Designing a minibinder against a MOSC domain-containing protein

The target was a MOSC domain-containing protein from Rhodospirillales.

Target sequence: MSAFIKSIYRYPVKGLSAEELDQVTVKASKLFPYDRRFAIAHGTTEFPDGPTWLSKKHFVMLAKNPKLAQLTSEFDENTEILTLLRKGKRVSRGKLTDQTGCMLLEQFLASFLEPDVRGAPKIVENNTNAFTDIPDLQISLINIESVKDLERVVRNSVDPMRFRGNLYIQGLKAWEENNWIGKEIRVGDITLAIKSHIGRCSATNVNLDTADVDLNIPKSLQAGFGHRNMGIYASVKTGGLIQKNAPVTIG

Starting binder sequence: MEKIFDLDISVWDEDIKISKESLIKLANLSIKLGIKHTDESIQAFKKYLSLVASEEETDKIIEKLRKI

The predicted pose of the binder on its target:
Amino acid sequence: MSAFIKSIYRYPVKGLSAEELDQVTVKASKLFPYDRRFAIAHGTTEFPDGPTWLSKKHFVMLAKNPKLAQLTSEFDENTEILTLLRKGKRVSRGKLTDQTGCMLLEQFLASFLEPDVRGAPKIVENNTNAFTDIPDLQISLINIESVKDLERVVRNSVDPMRFRGNLYIQGLKAWEENNWIGKEIRVGDITLAIKSHIGRCSATNVNLDTADVDLNIPKSLQAGFGHRNMGIYASVKTGGLIQKNAPVTIG
Amino acid sequence: MEKIFDLDISVWDEDIKISKESLIKLANLSIKLGIKHTDESIQAFKKYLSLVASEEETDKIIEKLRKI
Repeated sequence: MSAFIKSIYRYPVKGLSAEELDQVTVKASKLFPYDRRFAIAHGTTEFPDGPTWLSKKHFVMLAKNPKLAQLTSEFDENTEILTLLRKGKRVSRGKLTDQTGCMLLEQFLASFLEPDVRGAPKIVENNTNAFTDIPDLQISLINIESVKDLERVVRNSVDPMRFRGNLYIQGLKAWEENNWIGKEIRVGDITLAIKSHIGRCSATNVNLDTADVDLNIPKSLQAGFGHRNMGIYASVKTGGLIQKNAPVTIG
Repeated sequence: MEKIFDLDISVWDEDIKISKESLIKLANLSIKLGIKHTDESIQAFKKYLSLVASEEETDKIIEKLRKI
């Protein structure tokens, strides 16, 4: 079986639900389009040098706020409008690049996340040019067969989306992607340089359908495989269009 | 074009706990932005405010929302 891109996702707001794409254009040395372009900062957070200088603890994330999994977010890149849904109902909507739109979304989030946040949450945009050495410029790749092999150790189903990957690959042997570290791969006409493993934390323990913390993924990885990794980070060497079903090859 | 901003708390689940401060801020944003509310949305504001605020304070806020 030949390896191929099964699915493509981005996460316009850090910690909120995935957006599936049919295709994406990537460029060398550029962020994956609209991937974690926005984040939700705790209300007590100060930004003396802009929003990109703060550690992850300043942001609302699944690891600390599993309730976030109750929300579905829909992002329109043409208008930059975010719609939040809960149990199939639209609860809030606003343009992310507009202060008023952010205020409406922020007040919903303040109400929804109470008492688990400190101060009113703030939506921030990652738009500083000092953002050059941060791993967020890298694309994450998930081998679906590696997730399936983890299910054997967990003895339960494991949704691959727990790993919040950008590119999901089908047609590999489990863990084969680990042999790619330090090498280049081709995805259709583009070239990715494979940089490192992705270590997993307690955010992966959150069930995305129920918002329950129902598994211990890092512990299961450690117990079954001797590591806490799932997936690989890559940088774009030669950019272009990535489509679903694009072939994936070494070299 | 009317849905650039949307705030409709009538579709919020009954198990979302909403503070008085949050409800007042949402009402003030509606007034500032001219967001007209459906009867259902106004009744939801009234329902949630009645749990955390006095009847007098609730009526005042609801009156302002109806004037939009």

All structures and binding effects described here were inferred by computation rather than observed in experiments.

1. The first trial changed binder K to R at position 3 and K to G at position 25. In the prediction, this variant seemed to bind about as strongly as the starting design, which remained the running best. Binder K3, in a loop, had made a backbone hydrogen bond to target R93, which R3 only grazed. Binder K25, in the first helix, had rested against target Q107, while G25 made no lasting contact. Neither lysine appeared essential.

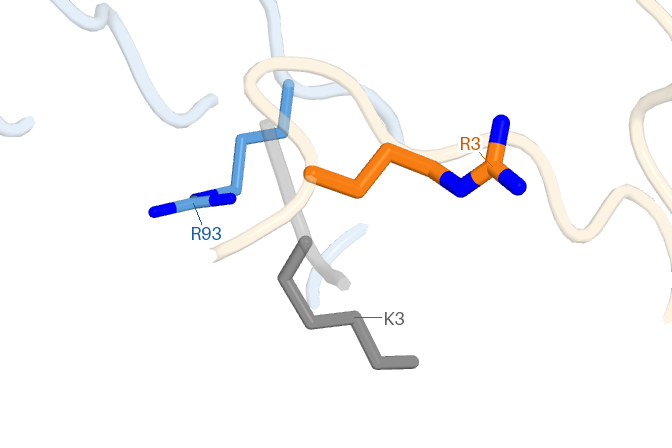
K to R at position 3 near target R93, with the old side chain gray, the new one orange and the target's residues blue. Throughout, dashed lines are the polar contacts of just the one model drawn; the description keeps to bonds found in a majority of the models.

2. Carrying I to S at position 18 and L to N at position 33, the binder was predicted to interact more weakly than the running best, and the edits were dropped. Binder I18, in a loop, had lain against target S111, and L33, in the first helix, against target T100 and L104. The variant could not be placed reliably on the target. Small polar side chains probably gave up useful hydrophobic packing, though either edit could have been responsible.

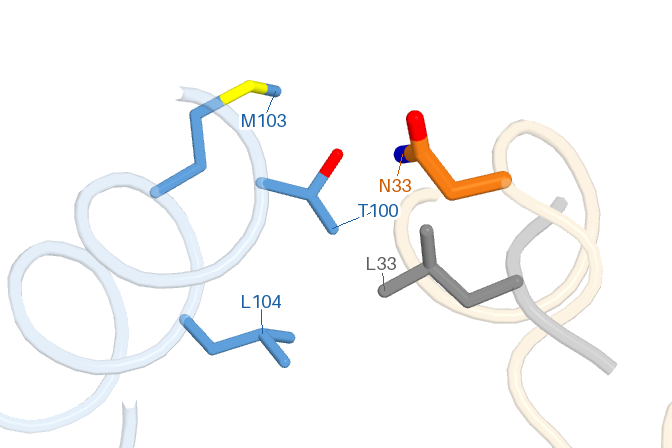
L to N at position 33, with target T100, M103 and L104.

3. The pair I to N at position 18 and L to A at position 29 was predicted to reduce affinity compared with the running best, and was not kept. Binder I18 had touched target S111, and the helical L29 had covered target M103 and L104. No dependable bound structure emerged. Alanine is probably too short to cover those nonpolar residues, but its effect could not be separated from that of the polar asparagine.

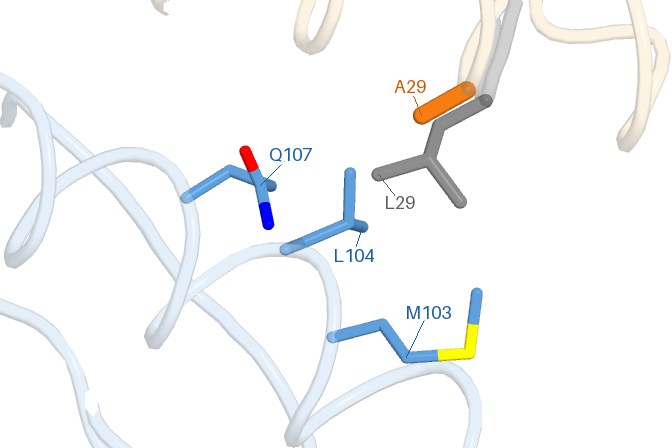
L to A at position 29, overlaid on the earlier design's pose, with target M103, L104 and Q107.

4. The variant with F to Q at position 5 seemed, as modelled, to bind more strongly than the running best, and took its place. In the binder's opening loop, F5 had lain across target D98, T100, G101 and L104. Q5 still touched target G101 and L104 and added a hydrogen bond to D98. An amide can donate a hydrogen bond to a carboxylate, which may explain why it suited this partly polar patch better than a phenyl ring.

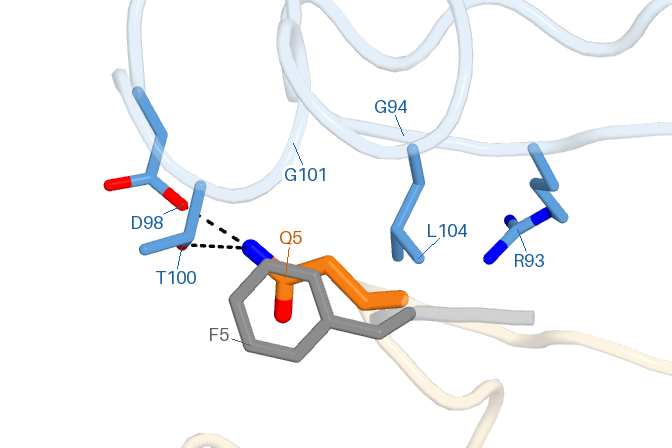
F to Q at position 5, with target D98, T100, G101 and L104.

5. With D to E at position 6 and W to L at position 12, the binder formed a stronger predicted interaction than the running best, and both edits were carried forward. On the binder's strand, D6 had formed a salt bridge with target R90 and leaned on R93. E6 did the same and also showed backbone hydrogen bonds to target S92 and R93. In the following loop, binder W12 had contacted target V91 and F108 and hydrogen-bonded to the V91 backbone, whereas L12 sat against target F108 and F112. Elsewhere, binder L7 reached target F108, and binder D8 and V11 gained backbone hydrogen bonds to target V91 and R86, respectively. Binder Q5, D15 and I16 lost their respective contacts with target L104, R86 and F108. Closer pairing between binder and target strands may have outweighed those losses, but this trial could not assign the gain to either edit.

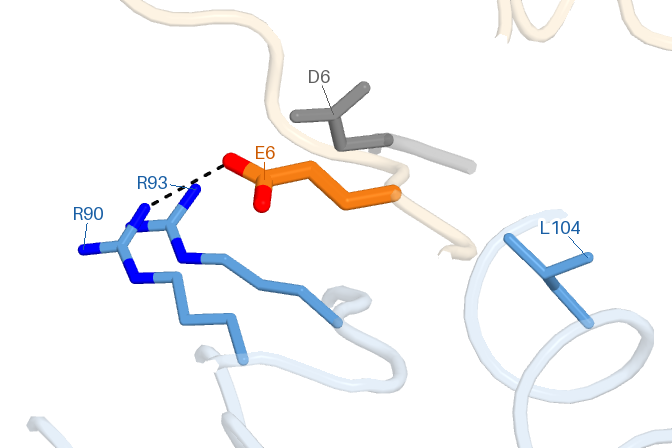
D to E at position 6, with target R90, R93 and L104.

6. L to N at position 7 was predicted to reduce affinity greatly compared with the running best, and was discarded. Binder L7 had extended from the strand onto target L104 and F108, and with N7 the binder had no well-defined position. Asparagine is close to leucine in size, so the likely problem was polarity: an amide against these hydrophobic side chains would shed water without finding hydrogen-bond partners.

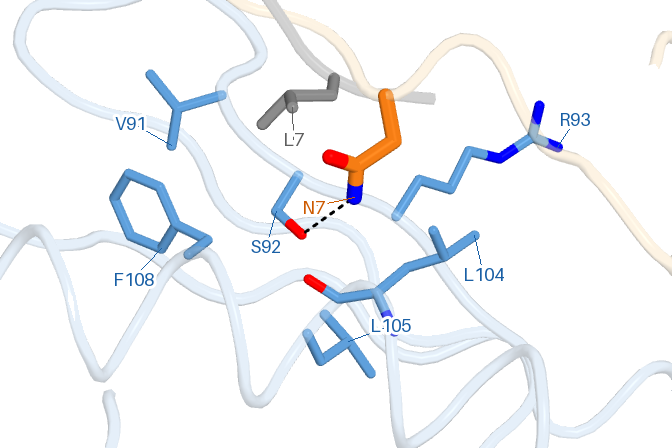
L to N at position 7, with target V91, L104, L105 and F108.

7. The variant with I to F at position 18 and S to T at position 30 appeared in the computation to bind more strongly, and became the running best. Binder I18 had by then only brushed target S111 and E114, whereas F18 settled against S111. In the first helix, binder S30 had made no steady contact, and T30 just reached target L104. Binder L12 gained contact with target R86 and V91, while binder K3, V11 and S19 lost backbone hydrogen bonds to target R93, R86 and E114, respectively. The larger side chains may have filled the interface better, although their separate contributions were unknown.

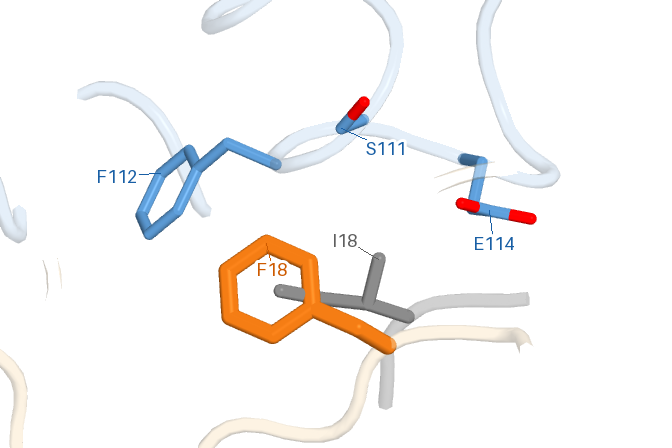
I to F at position 18, with target S111, F112 and E114.

8. Carrying I to L at position 16 and S to F at position 19, the binder had a far weaker computed interaction than the running best, which stood. In the binder's loop, I16 had rested on target F112 and S19 had hydrogen-bonded to target E114. The variant's placement was too uncertain to read contacts from. Phenylalanine lacks serine's hydroxyl and adds bulk, while leucine branches differently from isoleucine, so either edit could have disturbed the loop's fit.

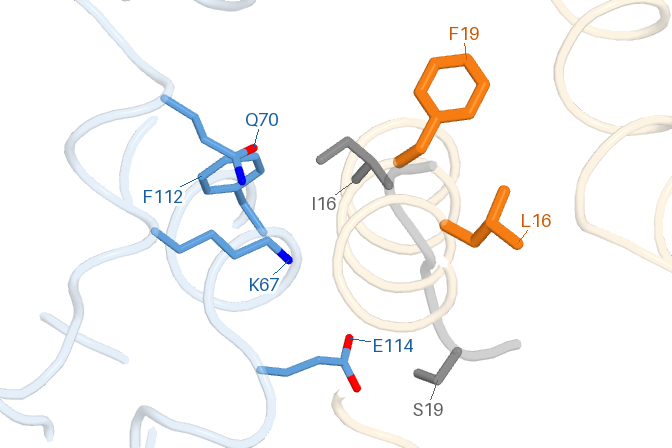
I to L at position 16 and S to F at position 19, overlaid on the earlier design's pose, with target K67, Q70, F112 and E114.

9. E to D at position 6 was predicted to reduce affinity sharply compared with the running best, so glutamate stayed. Binder E6 had held a salt bridge with target R90 and backbone hydrogen bonds to S92 and R93, but D6 scarcely reached R90. Binder L7 moved off target L104 onto R90, V91 and S92, and binder I4 lost its hold on target I81 and R93. Removing one methylene group apparently shifted the strand. This supported a role for glutamate in the gain of trial 5, although earlier designs had accommodated aspartate.

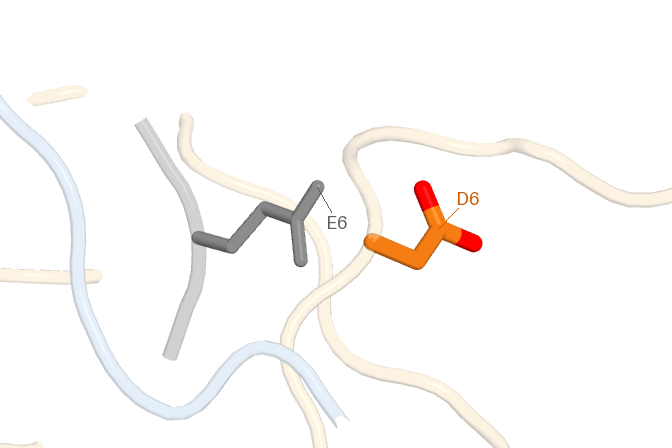
E to D at position 6, with the old binder superimposed on the new pose.

10. The variant with E to K at position 6 and S to A at position 19 seemed, by prediction, to bind far less strongly than the running best, and was set aside. No trustworthy arrangement of the complex was found. Lysine would put a positive charge beside target R90 and R93, where binder E6 had sat, and alanine would remove the hydroxyl that binder S19 could offer target E114. Either or both might explain the loss.

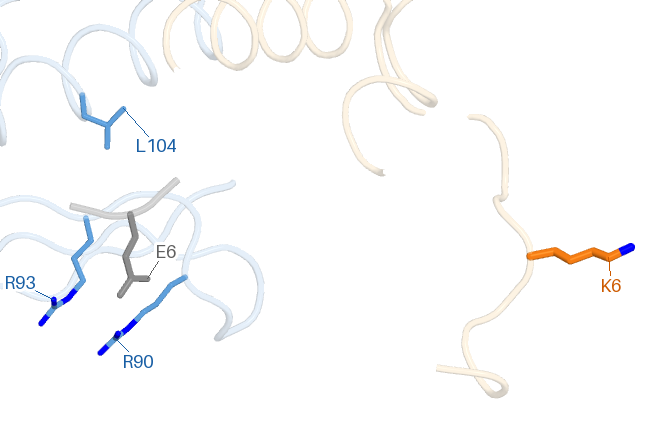
E to K at position 6, overlaid on the earlier design's pose, with target R90, R93 and L104.

11. With D to N at position 8, the binder's modelled interaction roughly matched that of the running best, and the edit was not adopted. Both residues joined the binder's strand to target V91 through a hydrogen bond between backbones, which probably made the side chain's charge unimportant. Nearby contacts were exchanged: binder E2, K3 and Q5 gained polar contacts with target R90, R93 and D98, while binder I4 and E6 lost backbone hydrogen bonds to target R93 and S92.

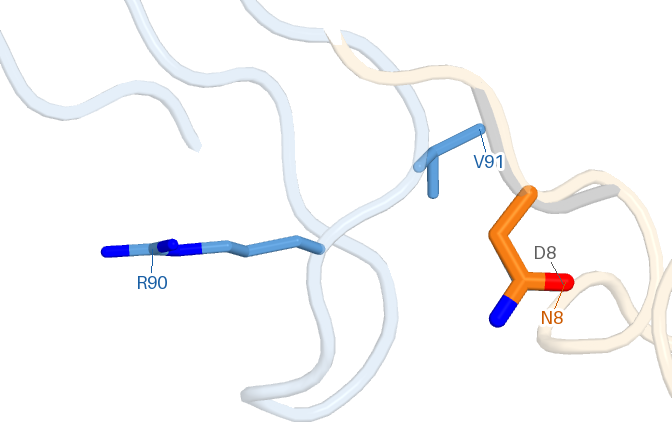
D to N at position 8, with target R90 and V91.

12. E to Q at position 6 was predicted to roughly preserve affinity, leaving the running best unchanged. Binder Q6 kept the backbone pairing and packing with target R93, but lost the salt bridge to R90 and the hydrogen bond to S92. Because glutamine has glutamate's length and aspartate has its charge, the comparison with trial 9 suggested that reach mattered more than negative charge. Binder E2 also picked up a salt bridge with target R90, which may have compensated.

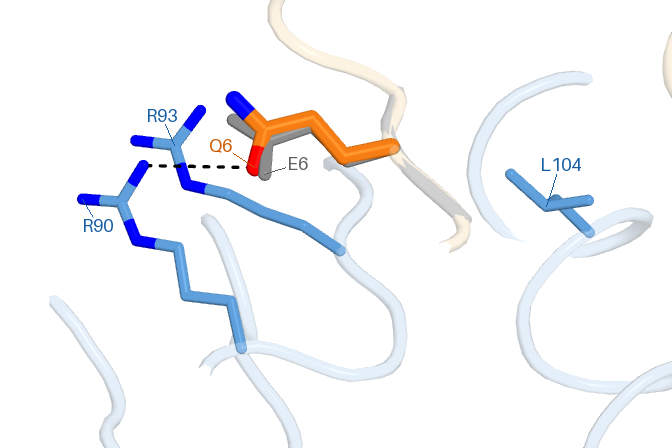
E to Q at position 6, with target R90, R93 and L104.

13. As modelled, the variant with L to S at position 7 seemed to bind much less strongly than the running best, and leucine was retained. Binder L7 had nestled against target L104 and F108, whereas the serine variant found no convincing bound position. Like asparagine, serine is polar, and it is smaller still. Together the two results pointed to a need for a substantial hydrophobic side chain here.

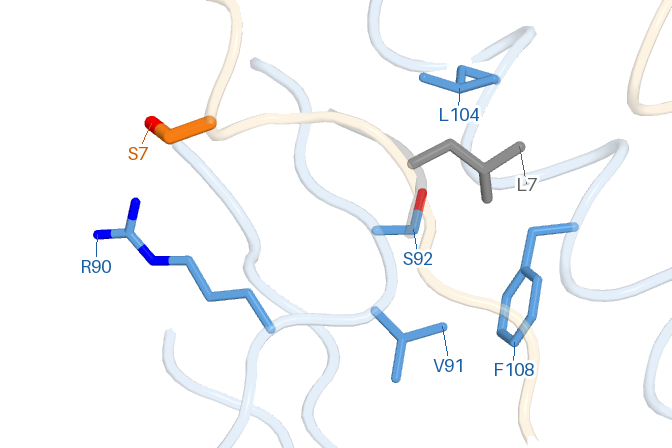
L to S at position 7, overlaid on the earlier design's pose, with target V91, S92, L104 and F108.

14. Carrying V to E at position 11 and I to Y at position 16, the binder formed a far weaker predicted interaction than the running best, and neither edit was kept. In the loop, binder V11 had touched target K89 and V91, but E11 touched only K89. Binder Y16 retained the contact of I16 with target F112, reached R86 and hydrogen-bonded to Q70. Binder Q5 also gained contacts with target D98 and L104. However, binder D13 lost its salt bridge with target K87, and binder I4 and E6 lost backbone hydrogen bonds to target R93 and S92. The added contacts apparently did not offset the disturbance along the strand and loop.

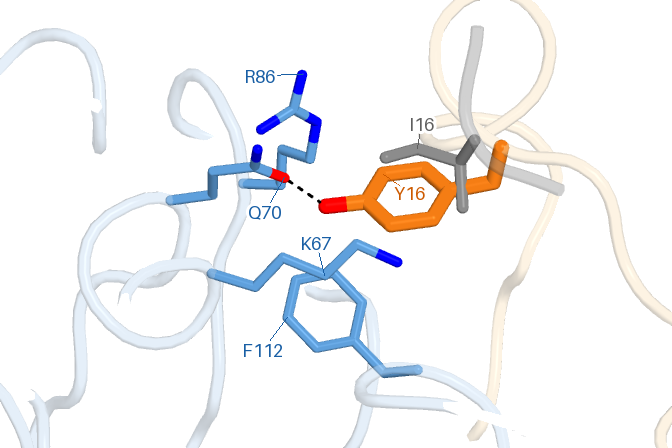
I to Y at position 16, with target K67, Q70, R86 and F112.

15. V to E at position 11, on its own, was predicted to reduce affinity greatly compared with the running best, and was rejected. Binder E11 gained a salt bridge with target K89 and a backbone hydrogen bond to R86, but gave up valine's contact with target V91. Binder E2, K3 and Q5 gained polar contacts, while I4 and E6 lost the same backbone bonds as in trial 14 and binder L26 left target F108. Valine's nonpolar fit probably helped seat the binder in a way the salt bridge could not. This edit was enough to account for the previous result, leaving the tyrosine's own effect unresolved.

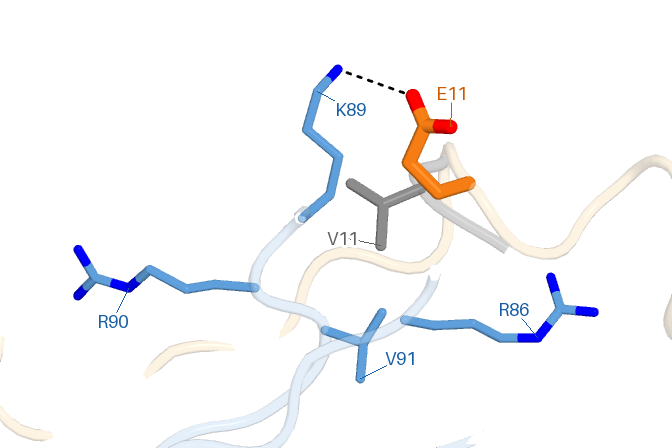
V to E at position 11, with target R86, K89, R90 and V91.

16. The variant with E to L at position 6 and S to Y at position 19 seemed in the prediction to bind far less strongly than the running best, and was not carried forward. Its position on the target could not be established. Leucine could not reproduce the salt bridge from binder E6 to target R90, and tyrosine may have been too bulky to replace binder S19 beside target E114. Every variant altered at position 19 fared much worse, but each carried another edit, so the serine's importance remained an inference.

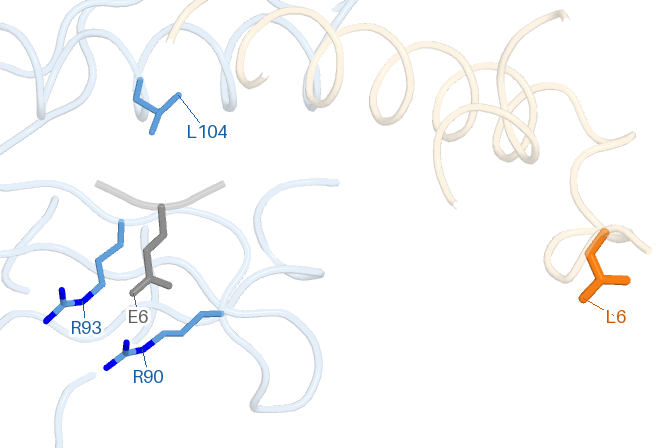
E to L at position 6, overlaid on the earlier design's pose, with target R90, R93 and L104.

The best design overall came from trial 7. It carried F to Q at position 5, D to E at position 6, W to L at position 12, I to F at position 18 and S to T at position 30. It was predicted to bind far better than the starting design, and its interface was modelled with confidence.

Final binder sequence: MEKIQELDISVLDEDIKFSKESLIKLANLTIKLGIKHTDESIQAFKKYLSLVASEEETDKIIEKLRKI

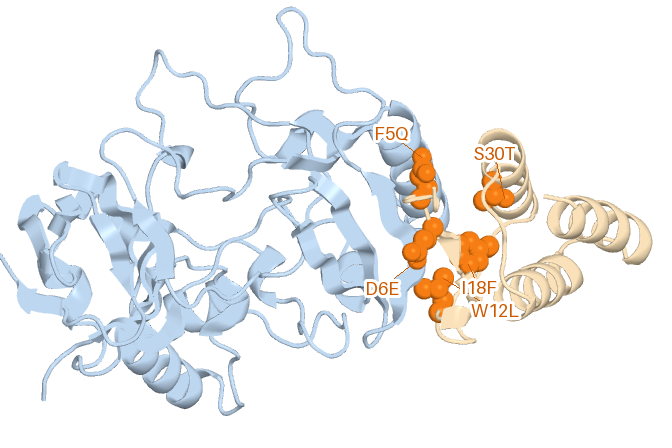
The whole final complex, with the target pale blue, the binder pale orange and the side chains that differ from the start as orange spheres.

The predictions favored a binder whose strand paired with the target backbone at V91 and R93, supported by nonpolar side chains. The clearest cases were binder L7 against target L104 and F108, and binder V11 against target K89 and V91. Binder position 6 did best with glutamate or the equally long glutamine, position 5 preferred glutamine to phenylalanine near target D98 and T100, and position 8 accepted aspartate or asparagine.

Evidence from paired edits was less direct. It favored hydrophobic residues at binder positions 12, 16 and 18, facing target F108, F112 and S111, along with serine at position 19 beside target E114 and leucines at positions 29 and 33 along the target helix. Binder D13, salt-bridged to target R86 and K87, and binder L26, against target Q107, F108 and S111, belonged to the interface but were never varied. The changes to avoid, according to the predictions, were polar residues at binder position 7, glutamate at position 11 even when it gained a salt bridge, and shortening position 6 to aspartate.